Target, a YbbR-like domain-containing protein from Clostridia: MEKVMVSAPPGVHVVTPVVEPAEVLVSGPESILENVQSAHVEVDTGGAQENFVHILPVVGSGNSLDDKYQIMVSPSMAKVFIPVVMGGFEKRVPVEVVLTGAPAAGYEMKRVVVQPQEIRIFGYRDMLNSINHLSTYPVNISGKDRSFTTSAGIKIPASVDTETVAVNVFVDVKQK

Starting binder, a nanobody: EVQLVESGGGLVQAGGSLRLSCVASGITFLNYSMAWYRQPPGNERDWVATIANTRTGYADSVKGRFTVSRDNAKNTLYLQMNSLEPEDTATYYCWDEDSEIWGQGTLVTVSS

Predicted starting complex, target first:
Amino acid sequence: MEKVMVSAPPGVHVVTPVVEPAEVLVSGPESILENVQSAHVEVDTGGAQENFVHILPVVGSGNSLDDKYQIMVSPSMAKVFIPVVMGGFEKRVPVEVVLTGAPAAGYEMKRVVVQPQEIRIFGYRDMLNSINHLSTYPVNISGKDRSFTTSAGIKIPASVDTETVAVNVFVDVKQK
Amino acid sequence: EVQLVESGGGLVQAGGSLRLSCVASGITFLNYSMAWYRQPPGNERDWVATIANTRTGYADSVKGRFTVSRDNAKNTLYLQMNSLEPEDTATYYCWDEDSEIWGQGTLVTVSS
């Protein structure tokens, strides 16, 4: 199995591409396979600064001079998604705070507030439609005996850009 | 198989600087979102910094002192730590969100 890489023309700023499938089976005579170093999809956006979604052929590459001979790539096509920030779709989604641990004995958590409560995400329409919220990395409340505020990082899905990577979280802890 | 290897830790005096590296293998390029965590002695792991594409975010305790960056050509995530304080003493881990893989950690000790 070979990982599928994305190559693009110089001067095009490709945000982390999504390739589906991410790996392909490369088969053929063993002597030819020894020369295969990678599998890739060549991407030409045509200079456009818009979202890129195409189904493109997967090509084996390596020290071999003959790219048309005798290897089988399965699947032979891959869907490539490259979010280009300019001209992309956007959506506001709520932020869900993930907590771990429990407050100090005799104390309880009353509420959790996140600021901002929603953030903008950017990407292709189909990708954004599948995302209804983003979650924080866990905020640890173990042993807390008073309310506190902290920055929490956001878990960001592949090929989605966000307006921020962290939020402020207030955890309200009170004596029982 | 994806593997993450941290390096660059060591003993440093307060006010000093260190640069941590996290090299990823088994992947073509670093995933969109990568993070640094740290685990102080006897404590749980705490989020330190995230880089997603070009955006960065930091825990309050390190903001202004630490800088996260990446070099996709080298599959390497960096953490530049300046103005180090004794409370920065911890084992530092890199984290790959997509593969859900931790590195082995690199120990940073800051003496007063």

The site consisted mostly of target loops, centred on Tyr137 and the stretch from Ser151 to Ala166. The nanobody's Tyr37, Trp47 and Trp95 gathered around target Tyr137, while CDR1 and CDR2 met the acidic segment bearing Asp161 and Glu163. Numbering is sequential along each chain and follows no antibody scheme. All structures and effects on binding were computed with a model, not measured.

## Design 1: Y32F, G57L, E97V

In the starting binder, Tyr32 lay against target Val160 and hydrogen-bonded to Asp161, Gly57 grazed Val165 and Ala166, and Glu97 rested on Lys155. Mutating all three decreased predicted affinity. The model found no reliable pose, so no contacts could explain the loss.

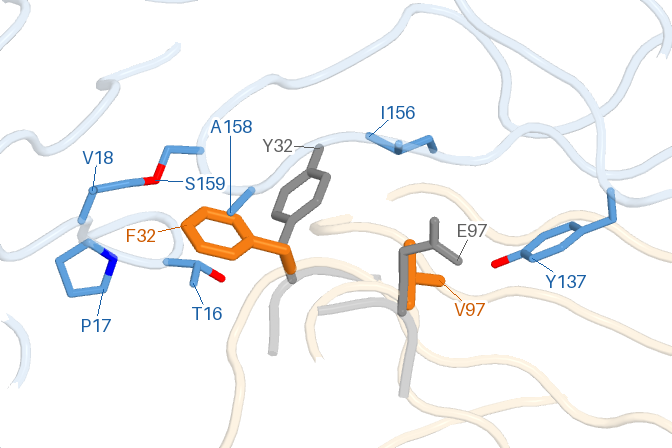
Y32F and E97V overlaid on the parent pose near target Tyr137, Ile156 and Ala158, with old side chains gray, new ones orange and target residues blue. Throughout, dashed lines are the polar contacts of just the one model drawn; only those that persist from model to model count as bonds in the text.

## Design 2: Y32R, N53R, E97V

Binder Tyr32 and Glu97 were replaced again, along with CDR2 Asn53, which had touched target Val15. Predicted affinity fell. Placement on the target was uncertain, and the three effects could not be separated.

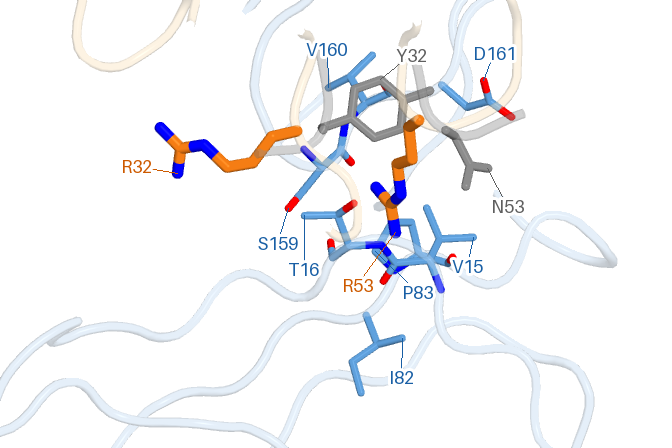
N53R and Y32R overlaid on the parent pose near target Val15, Val160 and Asp161.

## Design 3: N53R

N53R alone put a long, positive side chain where asparagine had met target Val15. Predicted affinity decreased, and no dependable pose emerged. Adding positive charge near the acidic loop was evidently not enough in this background.

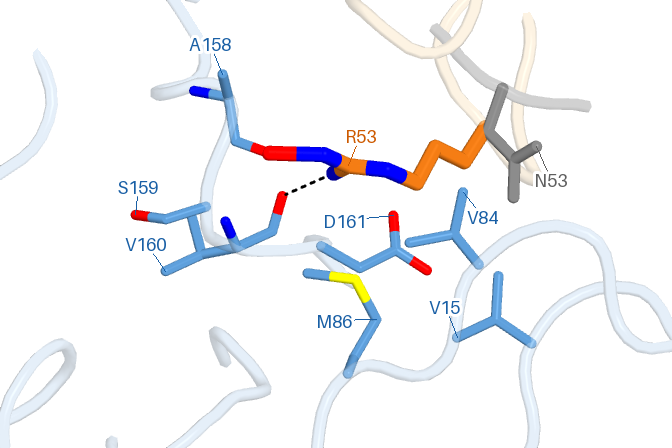
N53R near target Val15, Val84 and Asp161.

## Design 4: R55M, T56V

In CDR2, Arg55 had formed a salt bridge with target Asp161 and hydrogen bonds to the backbone of Thr162 and Glu163, while Thr56 brushed Val165. Making both hydrophobic lowered predicted affinity and left the pose unresolved. Methionine cannot reproduce arginine's polar contacts, a plausible cause, although T56V may have contributed.

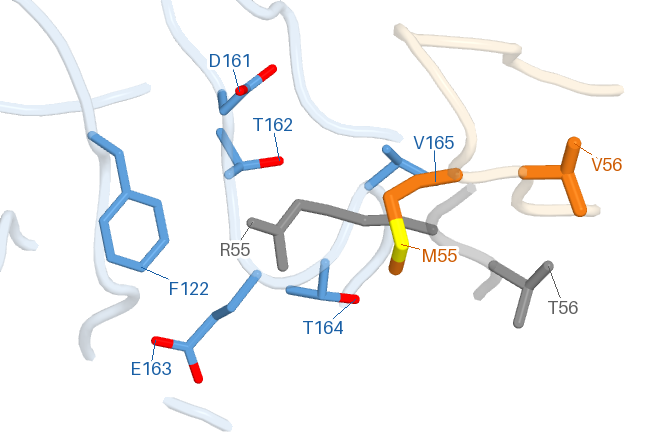
R55M and T56V beside target Asp161 through Val165.

## Design 5: R55E, G57E, W95H

These mutations changed the binder's Arg55 at target Asp161, Gly57 near Val165, and Trp95 against Tyr137. The result was a decrease in predicted affinity, without a trustworthy pose. The acidic loop may have repelled the new glutamates, and histidine offered less surface for packing.

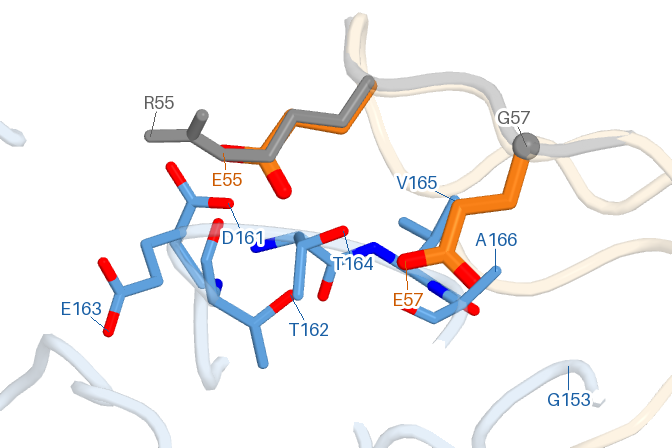
R55E and G57E overlaid on the parent pose near target Asp161, Glu163 and Val165.

## Design 6: F29Y, Y32L

CDR1 Phe29 had made no consistent contact, whereas Tyr32 engaged target Val160 and Asp161. With both mutated, predicted affinity was essentially unchanged, and the starting binder remained the parent sequence. Tyr29 now reached target Phe81, Leu32 met Val84, and binder Ser33 settled against Ile156, while Trp47 lost its contact with target Ser151. The gains appeared to offset the losses.

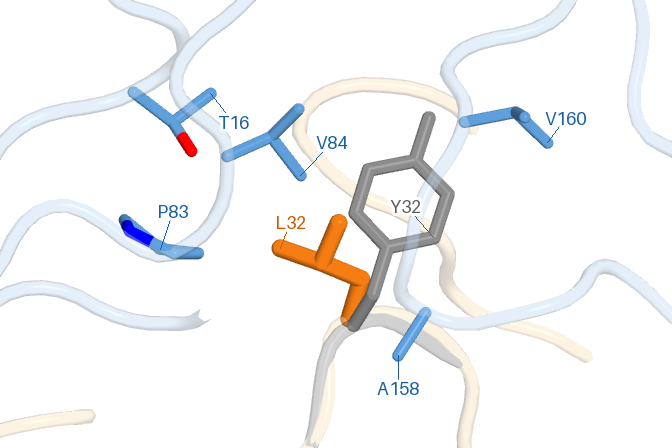
Y32L near target Val84 and Val160, with the parent binder overlaid on the new pose.

## Design 7: F29V, Y32V, A35G

Three CDR1 residues were made smaller: Phe29, with no regular partner, Tyr32 at target Val160 and Asp161, and Ala35 at the edge of Tyr137. Predicted affinity went down. The binder could not be placed reliably, so lost packing was only a possible explanation.

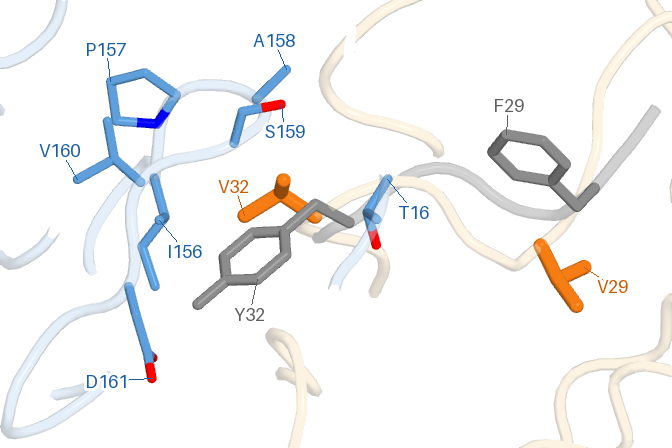
Y32V and F29V overlaid on the parent pose near target Ile156 through Asp161.

## Design 8: Y32R, A52H

Y32R removed the tyrosine at target Val160 and Asp161, and A52H enlarged a CDR2 residue that had only skimmed Ile156 and Val165. Predicted affinity increased, making this the parent sequence.

The pose shifted. His52 packed against target Ile156 and hydrogen-bonded to the Val160 backbone, while Arg32 scarcely reached Ala158. Binder Asn31 met target Val84, and binder Ser33 and Thr54 gained hydrogen bonds to the Ile156 backbone and Thr16, respectively. Histidine seemed to fill space that alanine had left open, though this comparison did not isolate it.

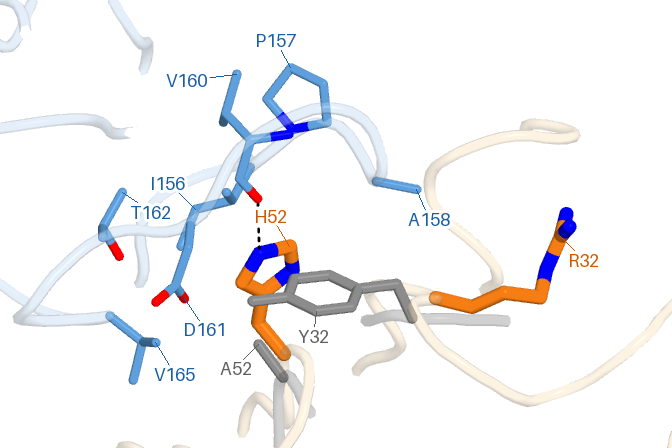
Y32R and A52H near target Ile156, Ala158 and Val160.

## Design 9: N53R, E97V

In the new parent sequence, Asn53 touched target Val15 and Val84 and hydrogen-bonded to Asp161, and CDR3 Glu97 lay on Lys155. Mutating both produced a large increase in predicted affinity, and both mutations were kept.

Arg53 formed a salt bridge with target Asp161 and a hydrogen bond to the Ala158 backbone. Val97 stayed on target Lys155, joined by binder Trp95, and binder Thr50 gained a hydrogen bond to Tyr137 and contact with Val165. This sequence differed from design 2 only by A52H, so His52 made the difference between them, perhaps by seating the target loop where Arg53 could engage it.

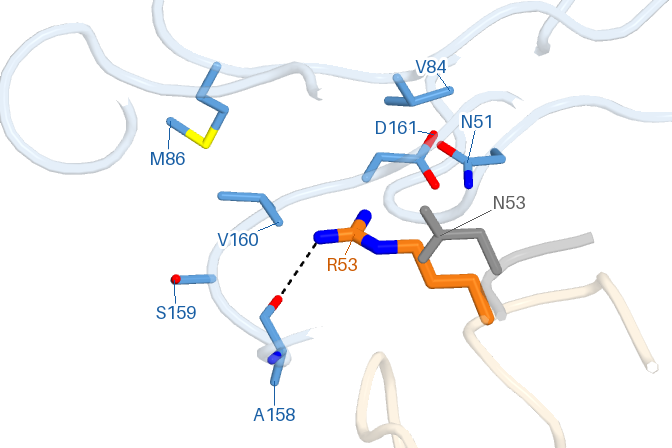
N53R near target Ala158, Val160 and Asp161.

## Design 10: D98S

CDR3 Asp98 had lain against target Ala158 and hydrogen-bonded to its backbone. With serine there, predicted affinity decreased sharply. Ser98 hardly reached Ala158, and other contacts disappeared, including those from binder Ser33 to Ile156, Tyr37 to Pro138 and Asp46 to Asn140. The longer aspartate probably accepted a backbone hydrogen bond that steadied the wider interface.

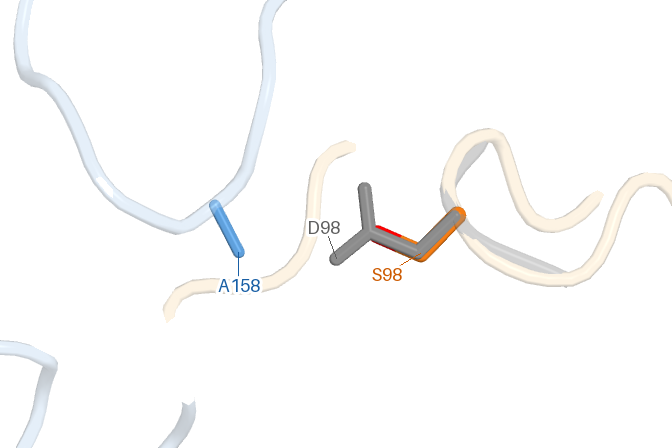
D98S beside target Ala158, with the parent binder overlaid on the new pose.

## Design 11: S33D

CDR1 Ser33, hydrogen-bonded to the backbone of target Ile156, became aspartate. A large decrease in predicted affinity followed. Asp33 kept the bond and added packing on Ile156, but binder Val97 lost contact with Lys155, and Asp98 lost its bond to Ala158. The extra bulk or charge may have disturbed the neighbouring CDR3 contacts.

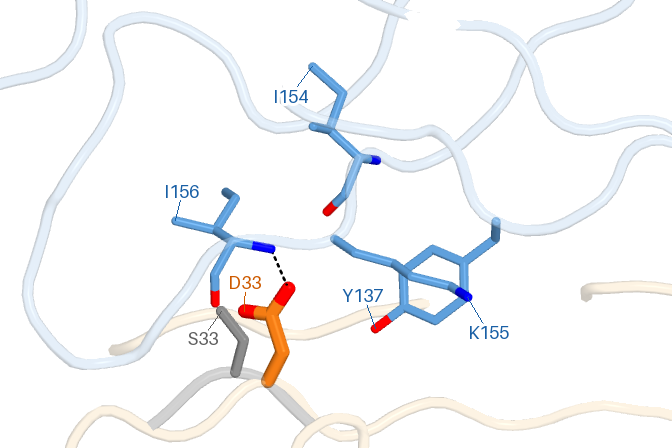
S33D near target Tyr137, Lys155 and Ile156.

## Design 12: S33R, Y58W, D98E

Binder Ser33 and Asp98 had bonded to the target backbone at Ile156 and Ala158, while Tyr58 made glancing contact with Ser151. Enlarging all three greatly decreased predicted affinity and gave no credible pose. Crowding against the target loop was plausible, but no single mutation could be blamed.

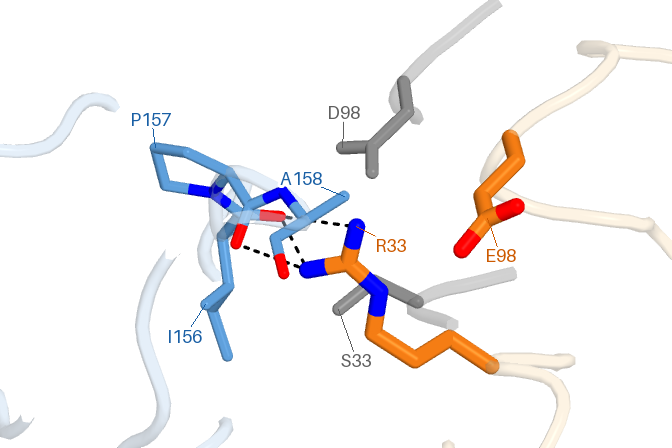
S33R and D98E near target Ile156, Pro157 and Ala158.

## Design 13: S33K, R55P

Lysine replaced binder Ser33 at target Ile156, and proline replaced Arg55, which had bonded to the Glu163 backbone and lain along Glu163 and Val165. Predicted affinity dropped steeply, with no well-defined pose. Lysine may have been too large, while proline could neither donate arginine's hydrogen bond nor match its reach.

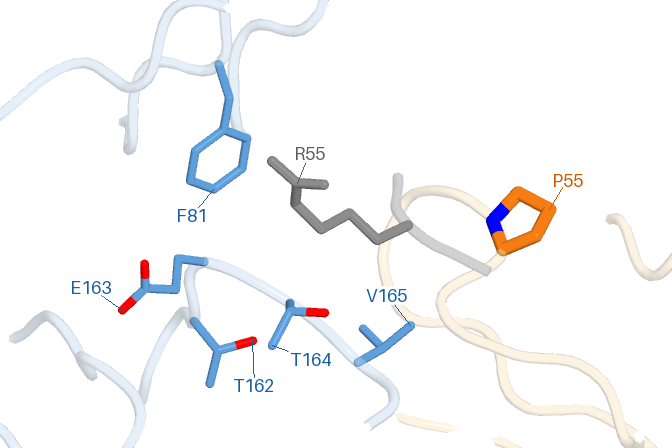
R55P overlaid on the parent pose near target Thr162, Glu163 and Val165.

## Design 14: S33G

This mutation removed the side chain of binder Ser33, the hydrogen-bond partner of the target's Ile156 backbone. Predicted affinity rose, and S33G entered the parent sequence. Gly33 only grazed Ile156, but binder His52 gained a hydrogen bond to the Pro157 backbone. Given the losses in designs with aspartate, arginine or lysine here, room for the target loop seemed to matter more than serine's bond.

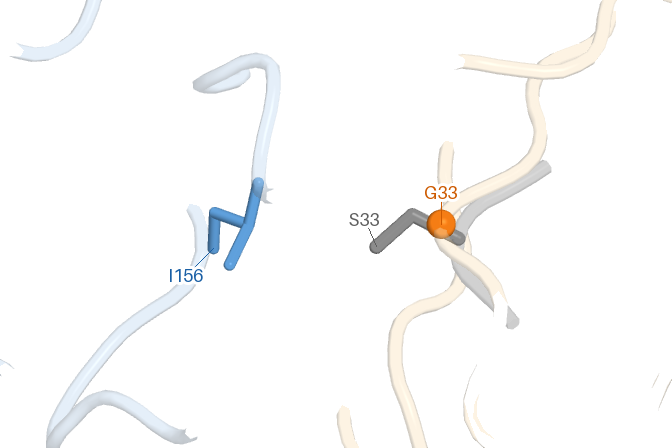
S33G beside target Ile156.

## Design 15: N31Q, R53L

Binder Asn31 had touched target Gln49, and Arg53 had paired with Asp161 while bonding to the backbone of Ala158 and Val160. Replacing both decreased predicted affinity by a wide margin.

Gln31 made only faint contacts, and Leu53 lay against target Val15, Pro83 and Asp161. The binder's framework gained contacts with target Ser151, but its Thr50, His52 and Arg55 lost hydrogen bonds to Tyr137, Pro157 and Glu163. Losing arginine's charge and hydrogen bonds was the likelier cause, though N31Q was not tested separately.

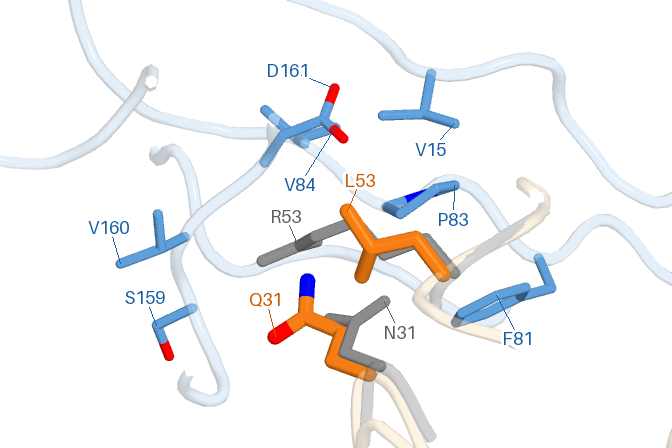
R53L and N31Q near target Val15, Pro83 and Asp161, with the parent binder overlaid on the new pose.

## Design 16: F29L, M34L, G57A

Binder Phe29 had no persistent contact, Met34 just reached target Tyr137, and Gly57 brushed Val165. Together, the mutations increased predicted affinity and were retained. Leu29 still had no steady partner, Leu34 remained marginal to Tyr137, and Ala57 lightly touched Val165 and Ala166. Binder Asp60 lost a hydrogen bond to the target's Ser151 backbone. These contacts did not explain the gain.

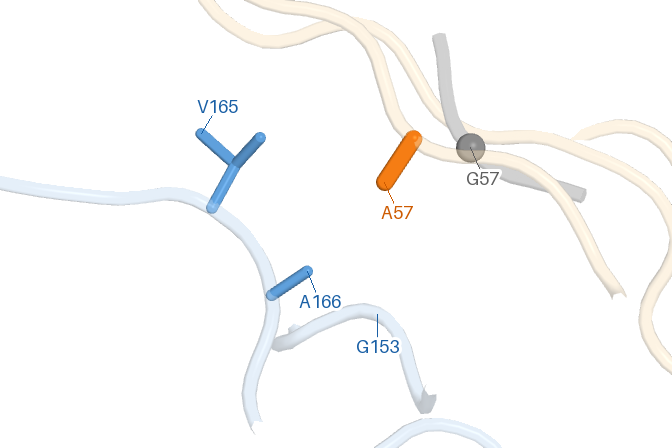
G57A near target Gly153, Val165 and Ala166.

## The resulting binder

Design 16 was the best overall, with predicted affinity far above that of the starting binder and a confidently modelled interface. It carried F29L, Y32R, S33G, M34L, A52H, N53R, G57A and E97V.

Final sequence: EVQLVESGGGLVQAGGSLRLSCVASGITLLNRGLAWYRQPPGNERDWVATIHRTRTAYADSVKGRFTVSRDNAKNTLYLQMNSLEPEDTATYYCWDVDSEIWGQGTLVTVSS

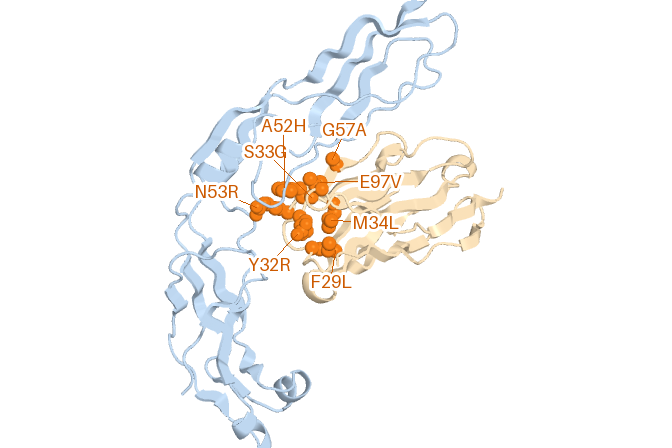
The final complex, with the target pale blue, the binder pale orange and side chains that differ from the start shown as orange spheres.

The predictions favored a binder that hydrogen-bonded to the target backbone between Pro157 and Thr162. In the final model, binder His52 bonded to Pro157 and Val160, Arg53 to Ala158 and Val160, Asp98 to Ala158, and Arg55 to Thr162. Both arginines also met target Asp161, with Arg55 supplying the salt bridge. The preferred set was therefore histidine at 52, long positive hydrogen-bond donors at 53 and 55, and aspartate at 98. Arg53 appeared in improved designs only alongside His52.

Aromatic and hydrophobic packing supplied much of the rest. Binder Ala35, Tyr37, Trp47, Thr50 and Trp95 surrounded target Tyr137, and Val97 lay against Lys155 and Ile156. Framework Asp46 and Asp60 added hydrogen bonds to target Asn140 and Thr150. None of these positions was mutated alone, so their individual importance remained less certain.

The predictions also favored glycine at binder position 33, beside target Ile156. They disfavored serine at 98, designs with larger, charged residues at 33, and combinations that traded either arginine at 53 or 55 for a hydrophobic residue, or Arg55 for glutamate or proline.